Scientist: How does a small helical binder hold on to a surface where greasy and aromatic side chains lie among arginines? It has to cover the former without stranding the charges away from water. The site is on the SWIRM domain of the rice SWI/SNF complex subunit SWI3C homolog, and the minibinder has 68 residues.

The target is: HVVPKHSDWFSPGIVHRLERQVVPQFFSGKSPGNTPEKYMLLRNKVIAKYLENPSKRLAFAECQGLVANTAELYDLSRIVRFLDTWGIINYLASGSVHRG

The starting binder is: SARMLYRWVSQMIKDTPLEDVDEDVLDAVDFIFDDYVETYAEGNKKEERLVRRLKRKAKKKVREKLAQ

In silico complex, binder last:
């Protein structure tokens, strides 16, 4: 799993402090459906789906099946945006805008 | 398809609690449709135009919900 240097802190087995700041709704403790464990499972499902074909860009629309409820699409969009922005997904994929 | 994506986003907006509807939801809508264009519609001006129209419709729904 190739990531840029500014994302080498990332580990699938932990939730880093930075992640709590980016997707805070999973860490508020106020929703039984939005927990750090659920965040980590969903995040890792997105990464696993990307790694099935890392040469191809993974689009948000391809991730919609990872949630059962349309209300969760907002939370999913925040996770996918974070992973894409930090190059945890799509770093070396064809069609990436980060080729430089 | 772009119209299928719009239906999903419209339902997402409908299901989002009013207390959570803000500029972050508008940014999420921008991301979802812009990501679709980048992945599926690049080089197809007719498809890009459709997706931009659907994005504007979705953002209008967010703003109408904010006005409630």
């Amino acid at each position: 799993h190739v990531v840029p240097k500014h994302s080498d802190w990332f580990s699938p087995g932990i939730v880093h402090r930075l992640e709590r700041q980016v997707v805070p709704q999973f860490f508020s403790g106020k929703s039984p459906g939005n927990t750090p464990e659920k965040y980590m499972l969903l995040r890792n499902k997105v990464i696993a789906k990307y790694l099935e074909n890392p040469s191809k860009r993974l689009a948000f629309a391809e991730c919609q099946g990872l949630v059962a409820n349309t209300a969760e699409l907002y939370d999913l969009s925040r996770i996918v945006r974070f992973l894409d922005t930090w190059g945890i997904i799509n770093y070396l994929a064809s069609g990436s805008v980060h080729r430089g | 398809s772009a119209r299928m994506l719009y239906r999903w986003v419209s339902q997402m907006i409908k299901d989002t609690p009013l207390e959570d509807v803000d500029e972050d939801v508008l940014d999420a809508v921008d991301f979802i449709f812009d990501d679709y264009v980048e992945t599926y519609a690049e080089g197809n001006k007719k498809e890009e135009r459709l997706v931009r129209r659907l994005k504007r419709k979705a953002k209008k729904k967010v703003r109408e919900k904010l006005a409630q």

Colleague: Every structure and every change in binding here comes from a computer model assessing predicted interfaces, and none is measured. Each swap is made on the incumbent, the best design so far, and compared with it.

Scientist: Take V25M. Binder Val25, in helix 2, rests against target Tyr74. What happens?

Colleague: That design is expected to be a far stronger binder, and it becomes the incumbent. Met25 still lies against target Tyr74 and adds a backbone hydrogen bond with it. Among other gains, binder Asp22 hydrogen-bonds to that tyrosine and binder Asp24 forms a salt bridge with target Arg81. The longer, flexible side chain may help this whole stretch settle around the ring.

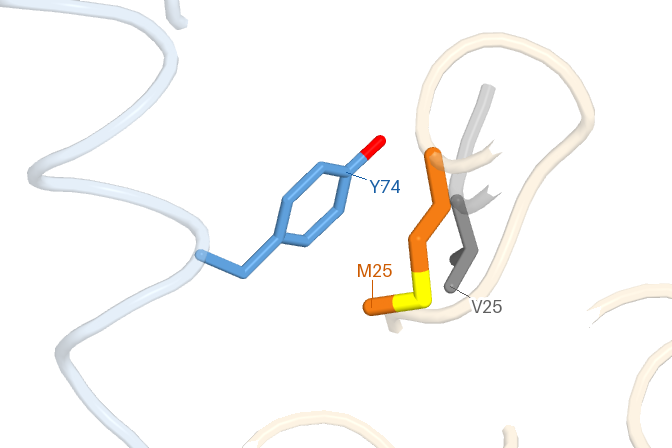
The V25M swap beside target Tyr74, with the old side chain gray, the new one orange and the target blue. Only one of the repeated predictions is pictured each time, with dashes for its possible hydrogen bonds; the text goes by what most predictions agree on, which may be fewer bonds.

Scientist: In helix 1, binder Met12 touches target Leu73 and Tyr74. What about M12Y?

Colleague: Expect a much weaker binder, so Met12 stays. The tyrosine variant cannot be placed reliably, which leaves no contacts to explain the loss. A rigid ring may not fit where methionine can bend.

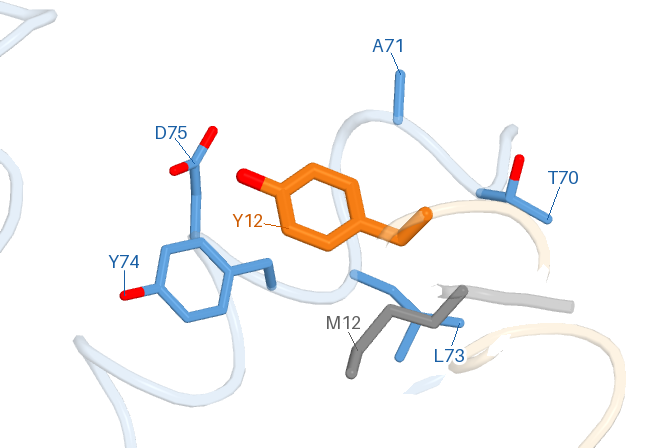
The M12Y swap with target Thr70, Ala71, Leu73, Tyr74 and Asp75.

Scientist: Binder Ile32, in helix 2, sits against target Phe60 and Ser77. How does I32F fare?

Colleague: It is predicted to bind far more weakly and is set aside. Phe32 reaches the same partners, but contacts shift elsewhere. Binder Asp22 and Asp24 gain target Arg78, while binder Gln11, Asp15 and Asp35 lose their packing against target Thr70, Ala71 and Ala59, respectively. Perhaps the larger side chain changes how both helices sit.

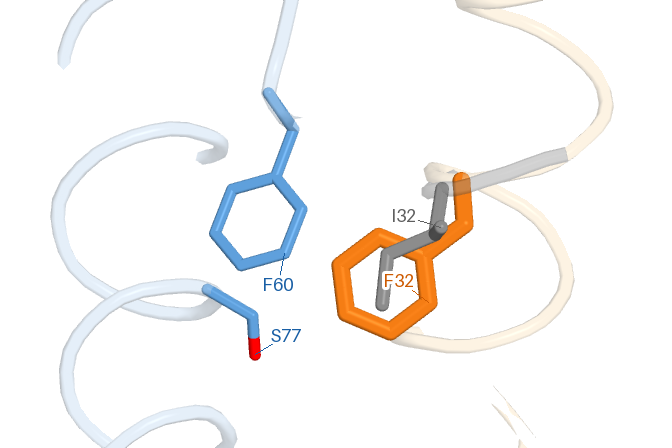
The I32F swap beside target Phe60 and Ser77.

Scientist: And A28D? Binder Ala28, also in helix 2, lies against target Tyr74.

Colleague: A far weaker binder is expected, and the incumbent keeps alanine. No dependable arrangement emerges for Asp28. My guess is that a snug spot beside an aromatic ring has neither the room nor the water that a carboxylate needs.

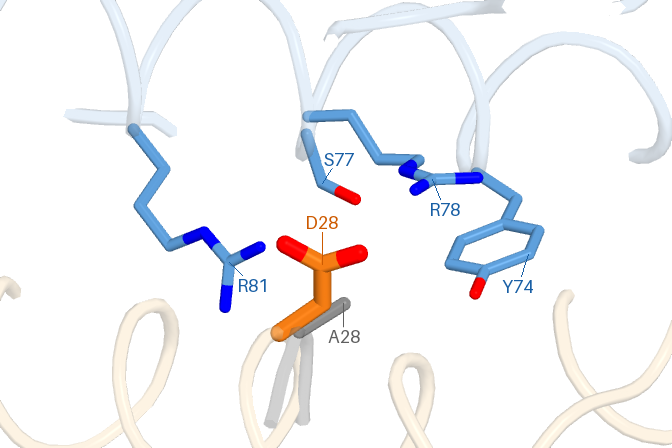
The A28D swap with target Tyr74, Ser77, Arg78 and Arg81.

Scientist: Binder Phe31, in helix 2, covers target Val80, Arg81 and Asp84. What does F31Y do?

Colleague: Predicted binding is about the same, so the incumbent stands. Tyr31 keeps those contacts, touches target His98 and hydrogen-bonds to target Asp84. However, binder Asp35 now lies close to that same aspartate, and repulsion between the acids could offset the new bond.

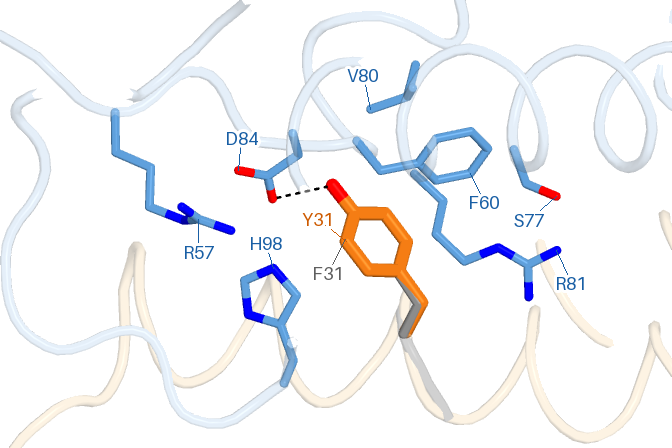
The F31Y swap among target residues including Val80, Arg81, Asp84 and His98.

Scientist: In helix 1, binder Trp8 contacts target Ala61, Gln64 and Leu73, with a hydrogen bond to the glutamine. What comes of W8M?

Colleague: This design is expected to be a stronger binder and takes over as incumbent, carrying Met25 along. Met8 gives up the hydrogen bond and nestles against target Phe60 and Leu73. Binder Asp22 also gains a salt bridge to target Arg78, and binder Thr39 leans on target Arg57. A pliable nonpolar chain seems to suit this patch better than a broad indole.

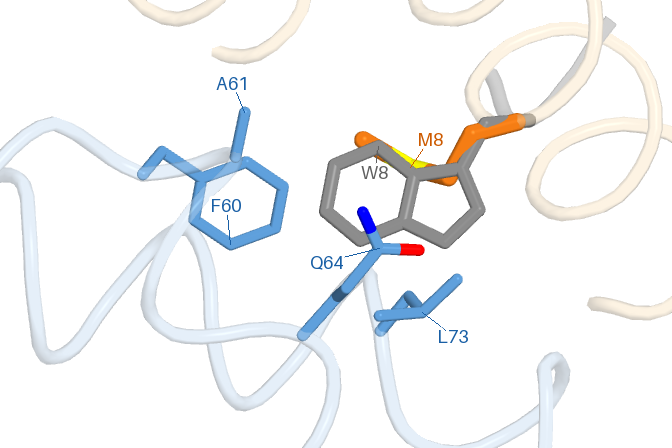
The W8M swap with target Phe60, Ala61, Gln64 and Leu73.

Scientist: Further along helix 1, binder Asp15 touches target Thr70 and Ala71 and hydrogen-bonds to the threonine. What about D15Q?

Colleague: It is expected to be neither stronger nor weaker, so Asp15 remains. Gln15 touches both residues without the hydrogen bond. Elsewhere, a salt bridge from binder Glu42 to target Arg99 appears as the one from binder Asp22 to target Arg78 goes. The charge at position 15 seems dispensable, though such trades could mask a cost.

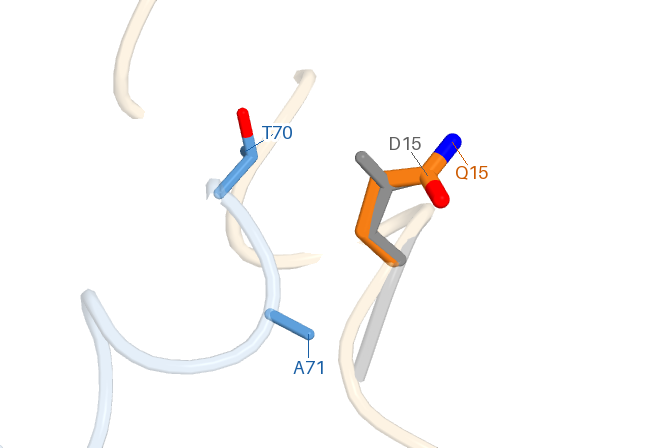
The D15Q swap beside target Thr70 and Ala71.

Scientist: Binder Thr16, in a loop, only grazes target Ala71 and Tyr74. How does T16M turn out?

Colleague: The prediction is a weaker binder, and threonine stays. Met16 does make fuller contact with both residues, while binder Asp22 loses its bridge to target Arg78. That bridge also disappears in D15Q with no net penalty, so the contacts do not really explain this result.

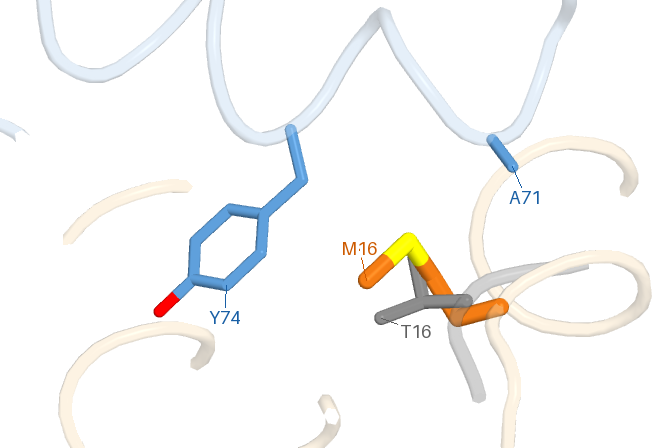
The T16M swap beside target Ala71 and Tyr74.

Scientist: What does F31Y do with Met8 in place? Binder Phe31 still meets target Val80, Arg81 and Asp84.

Colleague: Again, a comparable binder is expected, and Phe31 is retained. Tyr31 keeps those partners and hydrogen-bonds to target Asp84, with binder Asp35 once more near that acid. In both backgrounds, the hydroxyl appears to bring no net benefit.

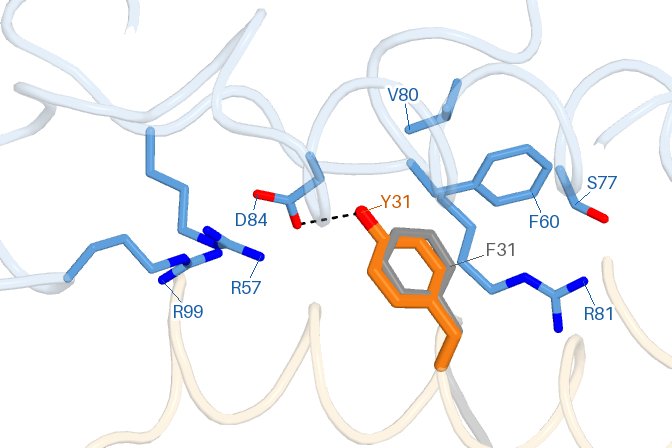
The F31Y swap among target residues including Val80, Arg81, Asp84 and Arg99.

Scientist: And F31E, replacing that same ring over target Val80, Arg81 and Asp84?

Colleague: That is expected to be a much weaker binder and is not kept. The binder adopts a different pose, with Glu31 forming a salt bridge to target Arg17. Losing the ring and bringing an acid toward target Asp84 probably makes the original arrangement unfavorable.

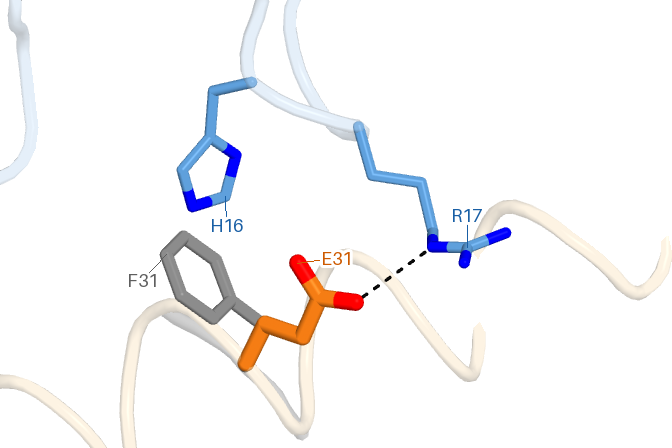
The F31E swap near target His16 and Arg17, with the old binder laid onto the new pose.

Scientist: Binder Asp20, in a loop, hardly reaches target Tyr74. What follows from D20W?

Colleague: Expected binding is essentially unchanged, as is the incumbent. Trp20 finds target Gln25, outside the main site, while binder Thr39 loses its packing against target Arg57. A large ring on a polar rim may bury too little to matter.

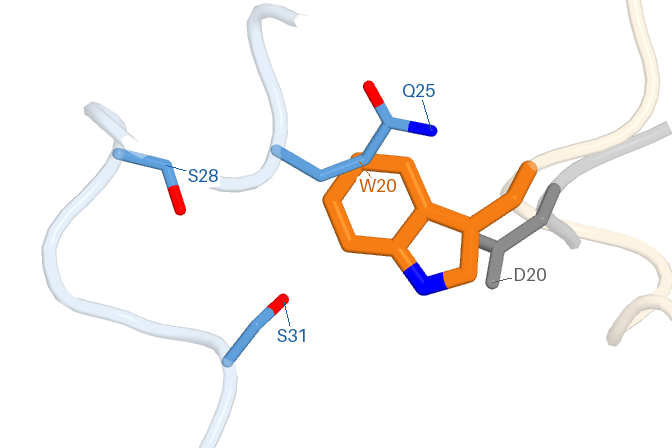
The D20W swap with target Gln25, Ser28 and Ser31.

Scientist: Binder Gln11, in helix 1, leans on target Thr70. How about Q11Y?

Colleague: The two designs are predicted to bind about equally, so Gln11 stays. Tyr11 meets the same threonine, with some reshuffling of contacts elsewhere. The ring finds no new partner, which may be why it adds nothing.

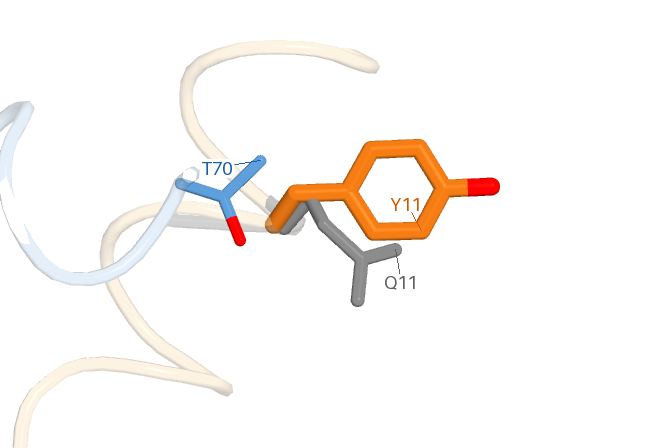
The Q11Y swap beside target Thr70.

Scientist: Binder Asp24, in helix 2, forms salt bridges with target Arg78 and Arg81. What does D24E change?

Colleague: Little in expected strength, and the swap is not carried forward. Glu24 keeps only the bridge to target Arg78, while binder Thr39 and Glu42 pick up target Ser96 and Val97, respectively. Either acid seems acceptable beside these arginines.

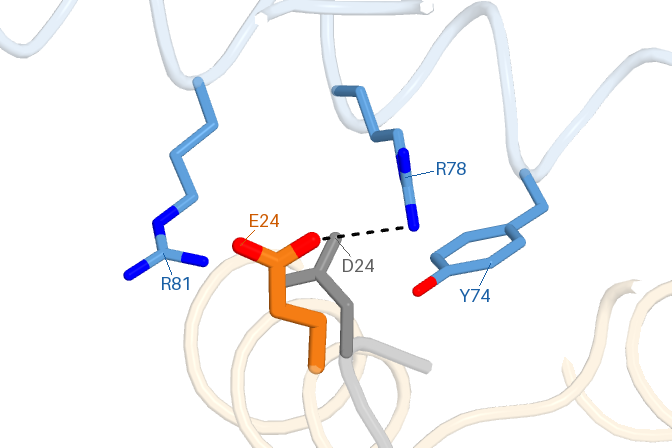
The D24E swap with target Tyr74, Arg78 and Arg81.

Scientist: Return to binder Phe31, lying across target Val80, Arg81 and Asp84. What about F31D?

Colleague: A far weaker binder is predicted, so the ring stays. Asp31 makes a salt bridge with target Arg81 but no longer covers the other two residues. Binder Asp24 loses its own bridge to that arginine, and binder Asp35 sits near target Asp84. As with glutamate, an ion pair apparently cannot replace the aromatic surface.

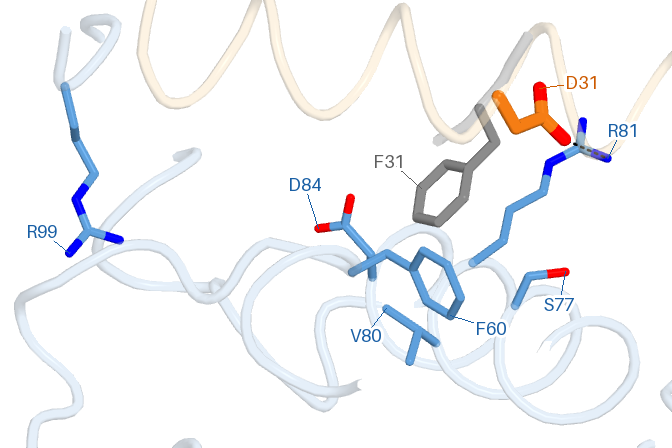
The F31D swap among target residues including Val80, Arg81 and Asp84.

Scientist: Binder Glu38, in helix 2, lies along target Arg57 and forms a salt bridge with it. What is the outcome of E38L?

Colleague: It is expected to be a slightly stronger binder and becomes the incumbent. Leu38 stays against target Arg57 without the bridge. Leucine may suit the arginine's hydrocarbon stem, while binder Asp35 still pairs with its charge.

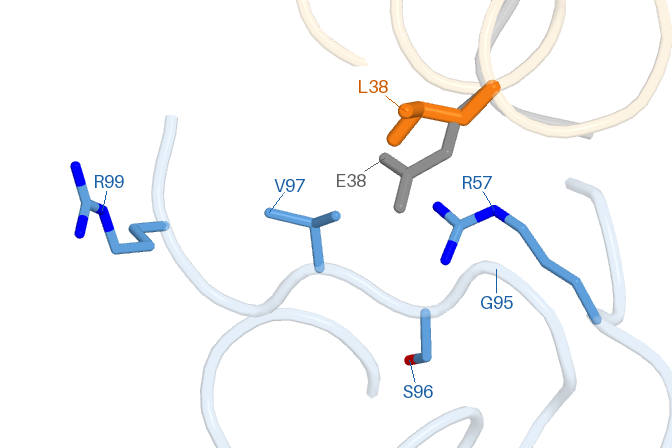
The E38L swap with target Arg57, Gly95, Ser96, Val97 and Arg99.

Scientist: Which design comes out best overall?

Colleague: The one carrying W8M/V25M/E38L, which is expected to be a far stronger binder than the start and has a confidently predicted interface. Its sequence is: SARMLYRMVSQMIKDTPLEDVDEDMLDAVDFIFDDYVLTYAEGNKKEERLVRRLKRKAKKKVREKLAQ

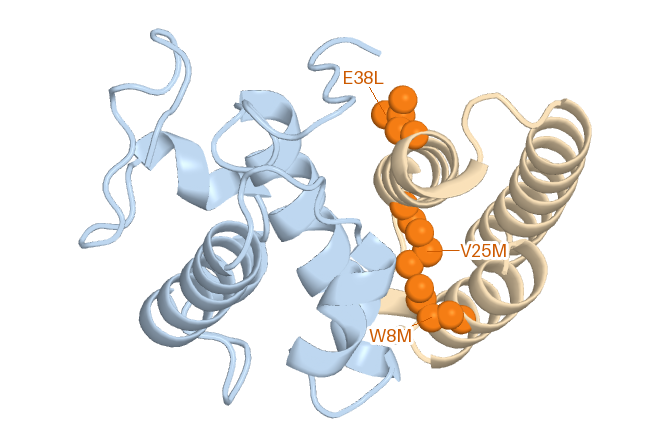
The whole final complex, with the target pale blue, the binder pale orange and the side chains changed by W8M/V25M/E38L as orange spheres.

Scientist: So what does this target want from a binder?

Colleague: The predictions favor a closely fitted nonpolar center. That means flexible methionines at binder positions 8, 12 and 25 around target Phe60, Leu73 and Tyr74, with a small Ala28 and a branched Ile32 on the binder beside them. Binder position 31 does best with phenylalanine or tyrosine over target Val80 and Arg81.

Around that center, the favored design answers the target's arginines with acids: aspartate or glutamate at binder position 24 for target Arg78, and binder Asp35 for target Arg57, where leucine at binder position 38 adds a slight predicted gain. Binder positions 11, 15 and 20 tolerate the swaps tried without benefiting.

The predictions argue against tyrosine at binder position 12, phenylalanine at 32, methionine at 16 and acids at 28 or 31. On this surface, they tend to reward a side chain that fits over one that merely adds a hydrogen bond or salt bridge.